User: The target is protein RTF1 homolog (VIP5) from Arabidopsis thaliana.

Target sequence: VPTFEDVKEVTIRRSKLAKWLMEPFFEELIVGCFVRVGIGRSKSGPIYRLCWVKNVDATDPDKTYKLENKTTHKYLNVVWGNETSAARWQMAMISDGHPLEEEYRQWIREVERTNGRMPTKQDISEKKEAIQRTNS

Starting antibody Fv: VH: QVQLVQSGAEVKKPGSSVKVSCKASGGTFSNYAIHWVRQAPGQGLEWMGIIIPWFDQAIYNQRFKGRVTITADESTSTAYMELSSLRSEDTAVYYCARGGELLDNWYYMDVWGQGTLVTVSS VL: DIVMTQTPLSLSVTPGQPASISCRSSQSLLYETGKTYLHWYLQKPGQSPQLLIYEVSNRASGVPDRFSGSGSGTDFTLKISRVEAEDVGVYYCMQSTDFPYTFGQGTKLEIK

Predicted structure:
Amino acid sequence: VPTFEDVKEVTIRRSKLAKWLMEPFFEELIVGCFVRVGIGRSKSGPIYRLCWVKNVDATDPDKTYKLENKTTHKYLNVVWGNETSAARWQMAMISDGHPLEEEYRQWIREVERTNGRMPTKQDISEKKEAIQRTNS
Amino acid sequence: QVQLVQSGAEVKKPGSSVKVSCKASGGTFSNYAIHWVRQAPGQGLEWMGIIIPWFDQAIYNQRFKGRVTITADESTSTAYMELSSLRSEDTAVYYCARGGELLDNWYYMDVWGQGTLVTVSS
Amino acid sequence: DIVMTQTPLSLSVTPGQPASISCRSSQSLLYETGKTYLHWYLQKPGQSPQLLIYEVSNRASGVPDRFSGSGSGTDFTLKISRVEAEDVGVYYCMQSTDFPYTFGQGTKLEIK
């Protein structure tokens, strides 16, 4: 089971999604990473859920939106729990902050409740290396 | 075309509970957030809470925390709002309302149910 | 909680004339993503509320172009360029930047 630190290191922020948006490697890099999907704001600040990226959906070129200072029609299909519950999200809804340990525990709990799939530690290690190479 | 159909009017005694149903048709239920809003006679609108079925997550107006429970049943495309420990001040029309077409547009209510009058009297 | 204040609370308008409703929030409705979650609803007599404007200025499907929304930060306006008889009812602004979501008190529009 991956640890919070394992997941944290492969959680992609909105600013990075925007930075890599037009790169030919974008989809290959982002699939298998984590993102924090925003679900609203309380008095304590924004509320996020940690989700696992399944794929990038760019099949509807008319569905455009602003991501930072760019316009795109790319969406993330992400998993909460098991793969049958994947849903499509604008990248504009993704946090630019780092995950919290409580968010990781919520993700673990939902995967367990639904008998979902988890990345292996090896999967995360490979993704971490890919991210590091891209940053260099 | 999405429609929201609510259960019928109810008359309740103080101290009891009421459970209002909201059945969605014409769409994929799990892709939509469902809000609950009430309106006391002659008064404005008051947001009670929201459920996002995809996350199985309900978020409540603090004013009602402890008395309101919002749930969803994806197999029947039905959301429920239960309000307990009813008081005469809870007499109101209770509406369910759906968020926008895409899941990430839950921030507003584009389709509303017909409303359910709940009357609390002795 | 974010308090939403509408002015005026009641408005009587001659058919064909413009109308304007103000909505003020107790704090900025600008969200970190650059969106502003201020919306307008109309409740016609005897009906459920209906969405008019979402995210400040976007008209909902089927809403006539005589309705327009504007504003930023804490100050917002709904305008009706030419009021028609079918426009009577109570207009509400709502914010969804912060939980709990909150409505203004409502503005009743009547025809003179």

All structures and binding effects discussed here are computed predictions, not measurements.

With each chain numbered sequentially, what does heavy-chain W54V do?

Model: Predicted affinity increases, and this mutant becomes the reference. In CDR-H2, Trp54 lies against target Cys51, Val78, Trp80, Ser85, Ala86, Ala87 and Trp89, and hydrogen-bonds to the Ser85 backbone. Valine keeps only the packing on Ser85. The contacts do not explain the gain, though the bulky indole may fit awkwardly.

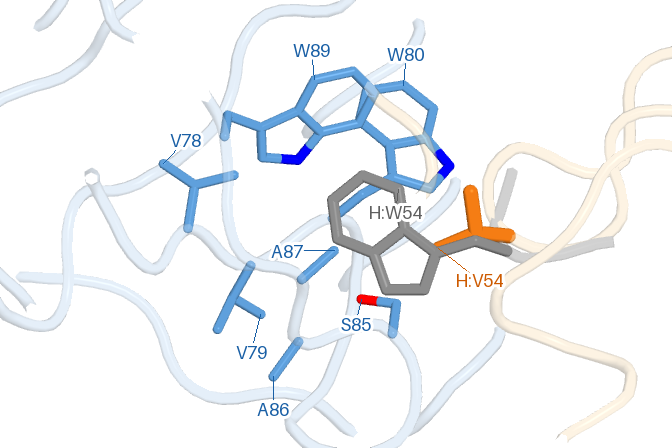
Heavy-chain W54V, with the old side chain gray, the new one orange and target residues, including Trp80, Ser85 and Trp89, blue. In every panel, a dashed line is a polar contact in that particular model; the discussion ignores those that don't recur across predictions.

User: What about heavy-chain Y107L, in CDR-H3?

Model: It scores level with the reference, so tyrosine stays. Tyr107 hydrogen-bonds to the backbone of target Gly38 and rests on Met93, whereas leucine only grazes Met93. New backbone hydrogen bonds from heavy-chain Leu102 and Leu103 to target Tyr75 and Gln90 may compensate.

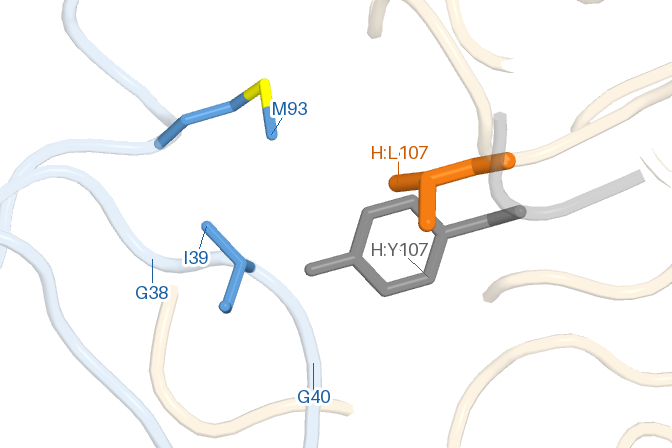
Heavy-chain Y107L beside target Gly38, Ile39, Gly40 and Met93.

User: And heavy-chain Q57N, in CDR-H2?

Model: This mutation is expected to hurt and is dropped. Both amides hydrogen-bond to target Arg49, so that contact does not account for the decline. The shorter asparagine may make the bond with poorer geometry.

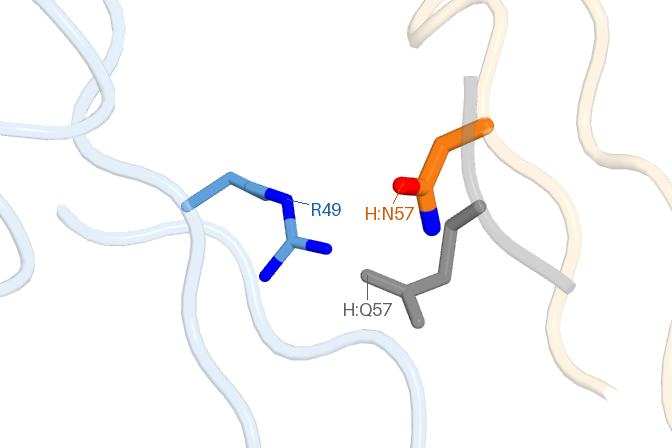
Heavy-chain Q57N beside target Arg49.

User: How does heavy-chain Q57E compare with the reference?

Model: Predicted affinity is essentially unchanged, and Gln57 remains. Glutamate turns the hydrogen bond with target Arg49 into a salt bridge. The cost of stripping water from a charged group may cancel the added attraction.

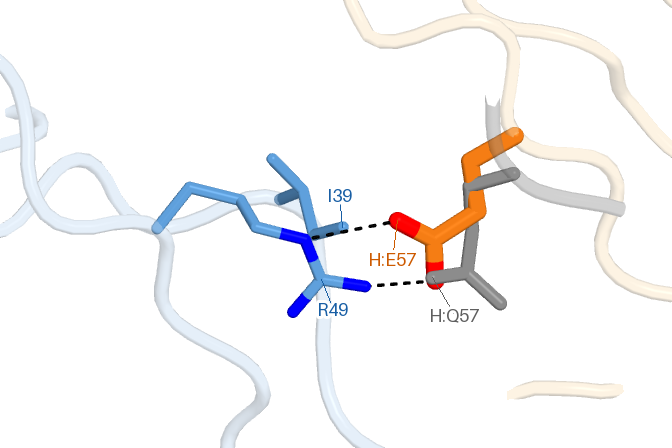
Heavy-chain Q57E with target Ile39 and Arg49.

User: What happens with heavy-chain Q57T?

Model: It outperforms the reference in silico and replaces it. Threonine hydrogen-bonds to target Arg49, as glutamine and asparagine do, so the bond alone is not the explanation. Its branched, less flexible side chain may be better set up to hold that contact.

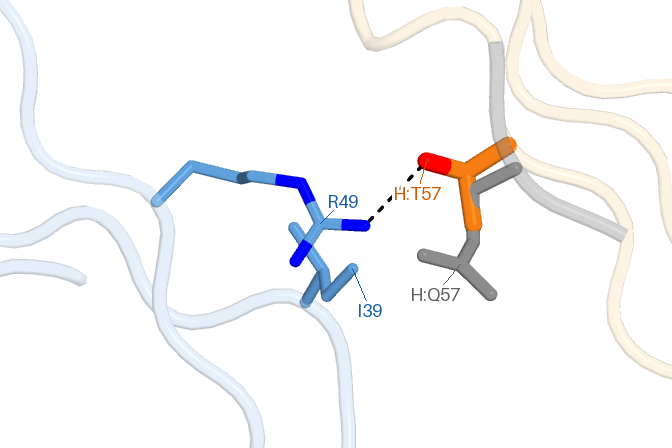
Heavy-chain Q57T with target Ile39 and Arg49.

User: What does light-chain T97W do in CDR-L3?

Model: It is expected to reduce affinity, so Thr97 stays. Threonine hardly reaches target Arg41, while tryptophan packs against it. However, heavy-chain Asp104 loses its packing on target Gln90 and Met93, suggesting that the large ring unsettles CDR-H3.

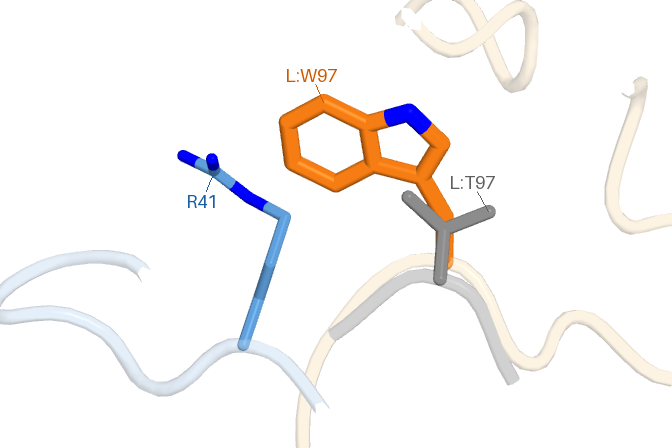
Light-chain T97W beside target Arg41.

User: How does heavy-chain V54Y fare?

Model: It scores about the same as the reference and is not kept. In the reference, Val54 only brushes target Trp80, Ser85, Ala87 and Trp89. Tyrosine packs against them and hydrogen-bonds to the backbones of Val78 and Ser85. The cost of burying its hydroxyl may offset those gains.

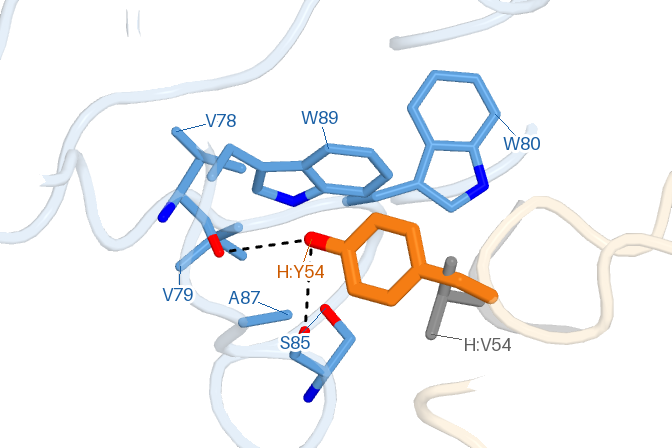
Heavy-chain V54Y among target Val78, Trp80, Ser85, Ala87 and Trp89.

User: And heavy-chain V54F?

Model: This one is expected to enhance affinity and becomes the reference. Phenylalanine replaces valine's glancing contacts with packing on target Val78, Trp80, Ser85, Ala86, Ala87 and Trp89. A plain ring plausibly fills this largely nonpolar patch without tyrosine's hydroxyl or tryptophan's bulk.

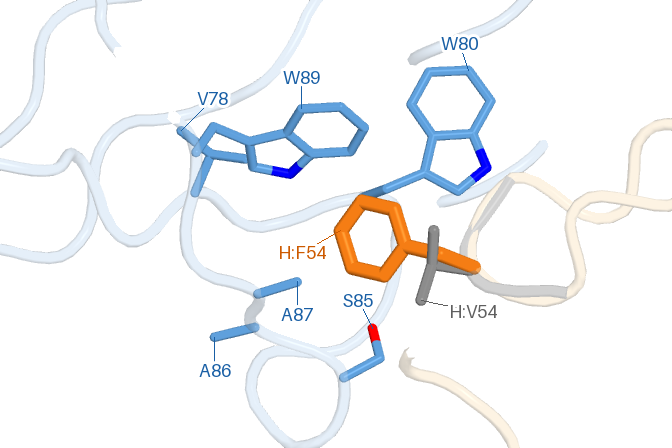
Heavy-chain V54F among target Val78, Trp80, Ala86, Ala87 and Trp89.

User: What about heavy-chain D56Q, in the same loop?

Model: Predicted affinity holds steady, and Asp56 stays. Aspartate forms a salt bridge with target Arg113 but sits near the negatively charged Glu110. Glutamine simply packs on Arg113, so removing an attraction and a repulsion together probably evens out.

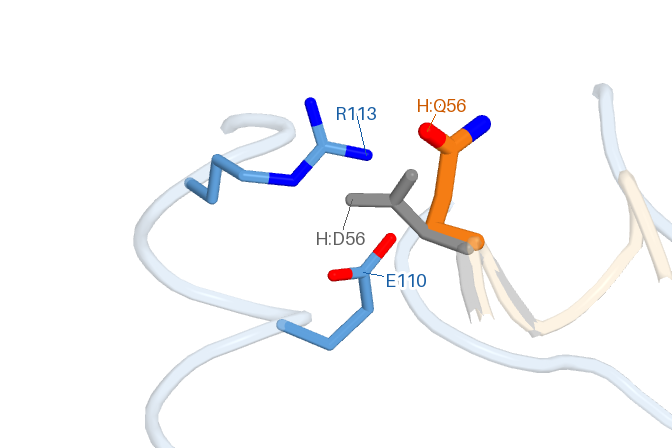
Heavy-chain D56Q with target Glu110 and Arg113.

User: What is the effect of heavy-chain W106V, in CDR-H3?

Model: It ties with the reference in silico and is not adopted. Trp106 lies against target Ile39 and Trp89, while valine just skims Ile39 and Gly40. Heavy-chain Ile52 and Leu102 pick up packing on Ile39 and Trp89, which may cover for the missing ring.

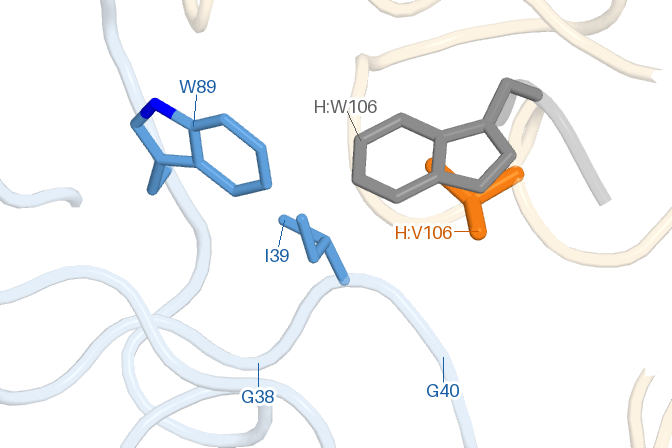
Heavy-chain W106V near target Ile39, Gly40 and Trp89.

User: And heavy-chain W106F?

Model: It scores slightly above the reference and is carried forward. Phenylalanine keeps the contacts with target Ile39 and Trp89 and adds Met93, while heavy-chain Ile52 and light-chain Phe99 also settle on Ile39. Losses elsewhere, including the salt bridge from heavy-chain Asp56 to target Arg113, may limit the benefit.

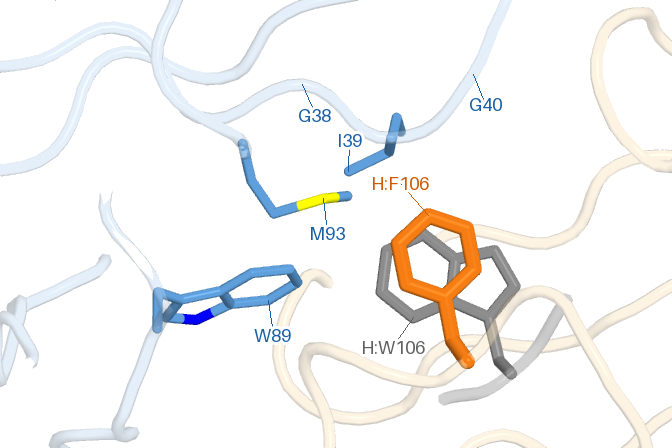
Heavy-chain W106F near target Ile39, Trp89 and Met93.

User: What about heavy-chain F106L + light-chain F99W?

Model: The pair is expected to make little difference, so the reference stands. Leu106 touches target Ile39, Trp89 and Met93, as phenylalanine does. In CDR-L3, Trp99 keeps the old contacts and adds packing on target Arg41 and Ser42. Meanwhile, heavy-chain Asp104 loses hold of target Trp89 and Gln90, so gains and losses may balance.

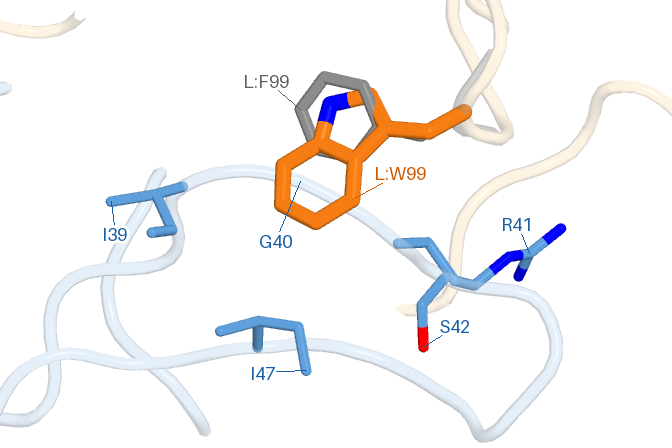
Light-chain F99W with target Ile39, Gly40, Arg41, Ser42 and Ile47.

User: How does heavy-chain F54L + heavy-chain D104V + light-chain F99E do?

Model: Predicted affinity decreases sharply, and the mutant is dropped. In the reference, Phe54 sits in the patch around target Trp80, Asp104 bonds to the backbone of target Gln90, and Phe99 covers target Ile39, Gly40 and Ile47. The mutant cannot be placed reliably on the target, so its contacts are unknown and no single mutation can be blamed.

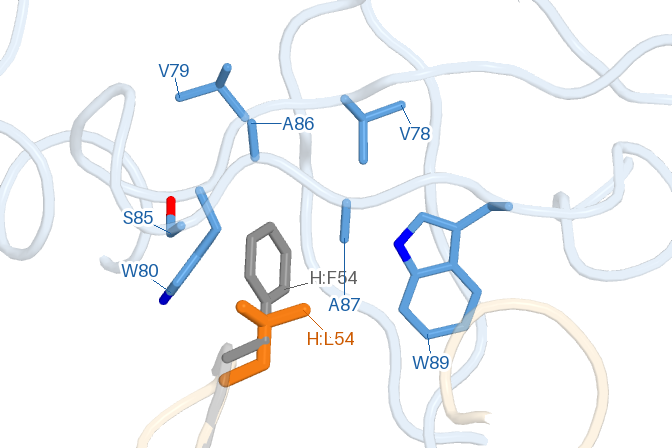
Heavy-chain F54L with target Val78, Trp80, Ala87 and Trp89.

User: What about light-chain T33W + T97I + F99Y?

Model: The combination is expected to help and becomes the reference. In CDR-L1, Trp33 packs on target Ala92, which threonine scarcely reaches, and Ile97 likewise closes on target Arg41. Tyr99 keeps the packing on target Gly40 and Ile47 and the backbone bond with Arg41, while trading packing on Ile39 for a hydrogen bond to its backbone. Any of these may contribute, and their shares cannot be separated.

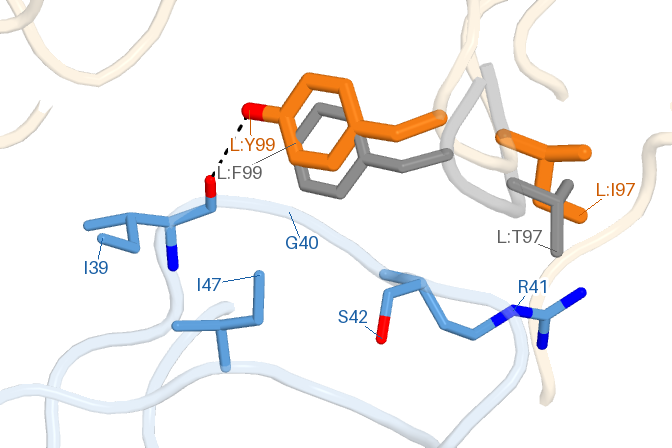
Light-chain F99Y and T97I with target Ile39, Gly40, Arg41 and Ile47.

User: What does heavy-chain F106Q do?

Model: It underperforms in silico, so Phe106 stays. Glutamine hydrogen-bonds to the backbone of target Ile39 but gives up the ring's packing on Ile39, Gly40, Trp89 and Met93. Since the small valine is tolerated here, polarity in a greasy site is a likelier problem than size.

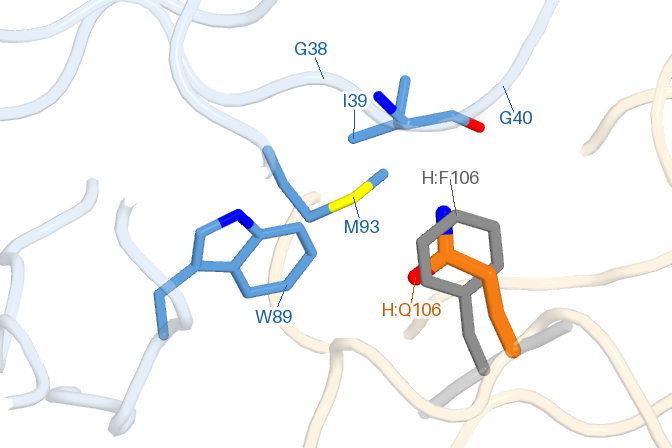
Heavy-chain F106Q near target Ile39, Gly40, Trp89 and Met93.

User: And heavy-chain D104V on its own?

Model: It scores far below the reference and is rejected. In CDR-H3, Asp104 packs on target Trp89 and Gln90 and hydrogen-bonds to the Gln90 backbone. Valine's side chain cannot make that bond and keeps only the Gln90 packing. Heavy-chain Phe106 and Tyr107 also lose contact with target Met93, suggesting that aspartate anchors the loop.

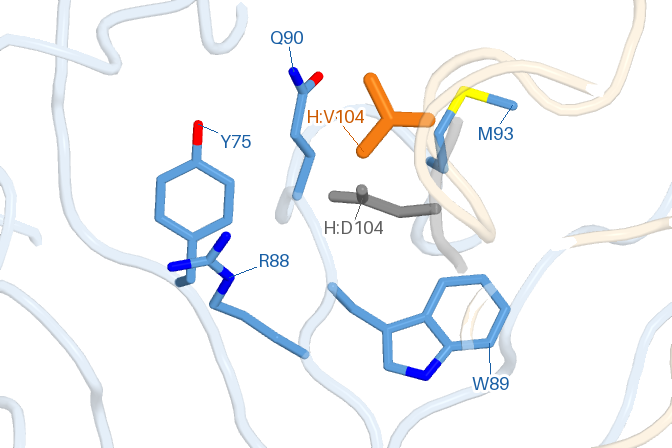
Heavy-chain D104V among target Trp89, Gln90 and Met93.

User: How about heavy-chain D104N + light-chain I97Y?

Model: Predicted affinity decreases slightly, leaving the reference in place. Asn104 retains the bond to the backbone of target Gln90 and the Trp89 contact, but no longer packs on Gln90. Tyr97 rests on target Arg41, as isoleucine does. The mild loss fits the idea that the hydrogen bond matters, though either mutation could cause it.

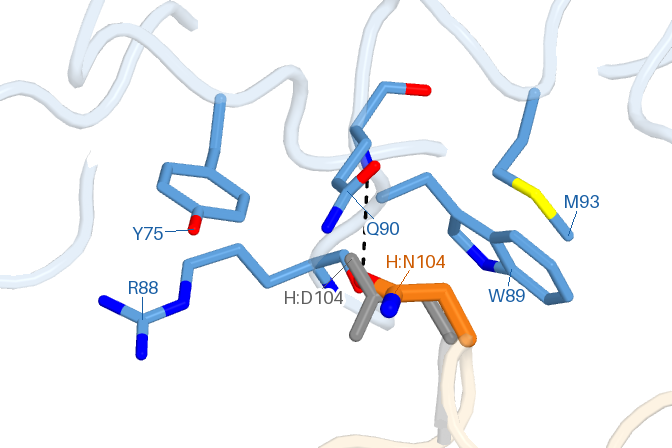
Heavy-chain D104N among target Trp89, Gln90 and Met93.

User: Which design ranks highest overall?

Model: The one carrying heavy-chain W54F + Q57T + W106F and light-chain T33W + T97I + F99Y. It scores far above the start, and its interface is predicted with confidence.

Its sequence: VH: QVQLVQSGAEVKKPGSSVKVSCKASGGTFSNYAIHWVRQAPGQGLEWMGIIIPFFDTAIYNQRFKGRVTITADESTSTAYMELSSLRSEDTAVYYCARGGELLDNFYYMDVWGQGTLVTVSS VL: DIVMTQTPLSLSVTPGQPASISCRSSQSLLYEWGKTYLHWYLQKPGQSPQLLIYEVSNRASGVPDRFSGSGSGTDFTLKISRVEAEDVGVYYCMQSIDYPYTFGQGTKLEIK

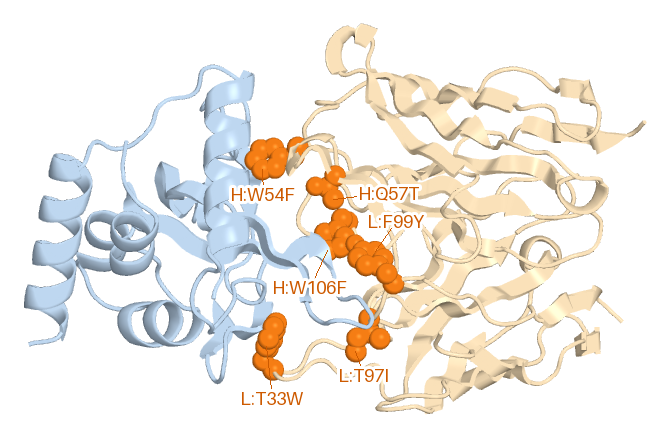
The whole final complex, with the target pale blue, the binder pale orange and side chains that differ from the start as orange spheres.

User: What does this target want from a binder?

Model: The predictions favor plain aromatic rings on the nonpolar surface around target Ile39, Trp80, Trp89 and Met93. Phenylalanine does best at heavy-chain 54 and, narrowly, at 106, while the unvaried heavy-chain Phe55 also packs broadly there.

They also favor compact polar anchors: aspartate at heavy-chain 104 for the backbone of target Gln90, and threonine at heavy-chain 57 for target Arg49. Light-chain Trp33, Ile97 and Tyr99 are favored as a set, meeting target Ala92 and the stretch from Ile39 to Arg41, where light-chain Asp98 adds a salt bridge.

The main thing to avoid is valine at heavy-chain 104. The predictions also disfavor glutamine at heavy-chain 106, asparagine at heavy-chain 57, and tryptophan at heavy-chain 54 or light-chain 97. Extra contacts or a new salt bridge do not by themselves raise predicted affinity, so side chains should match each site in both size and polarity.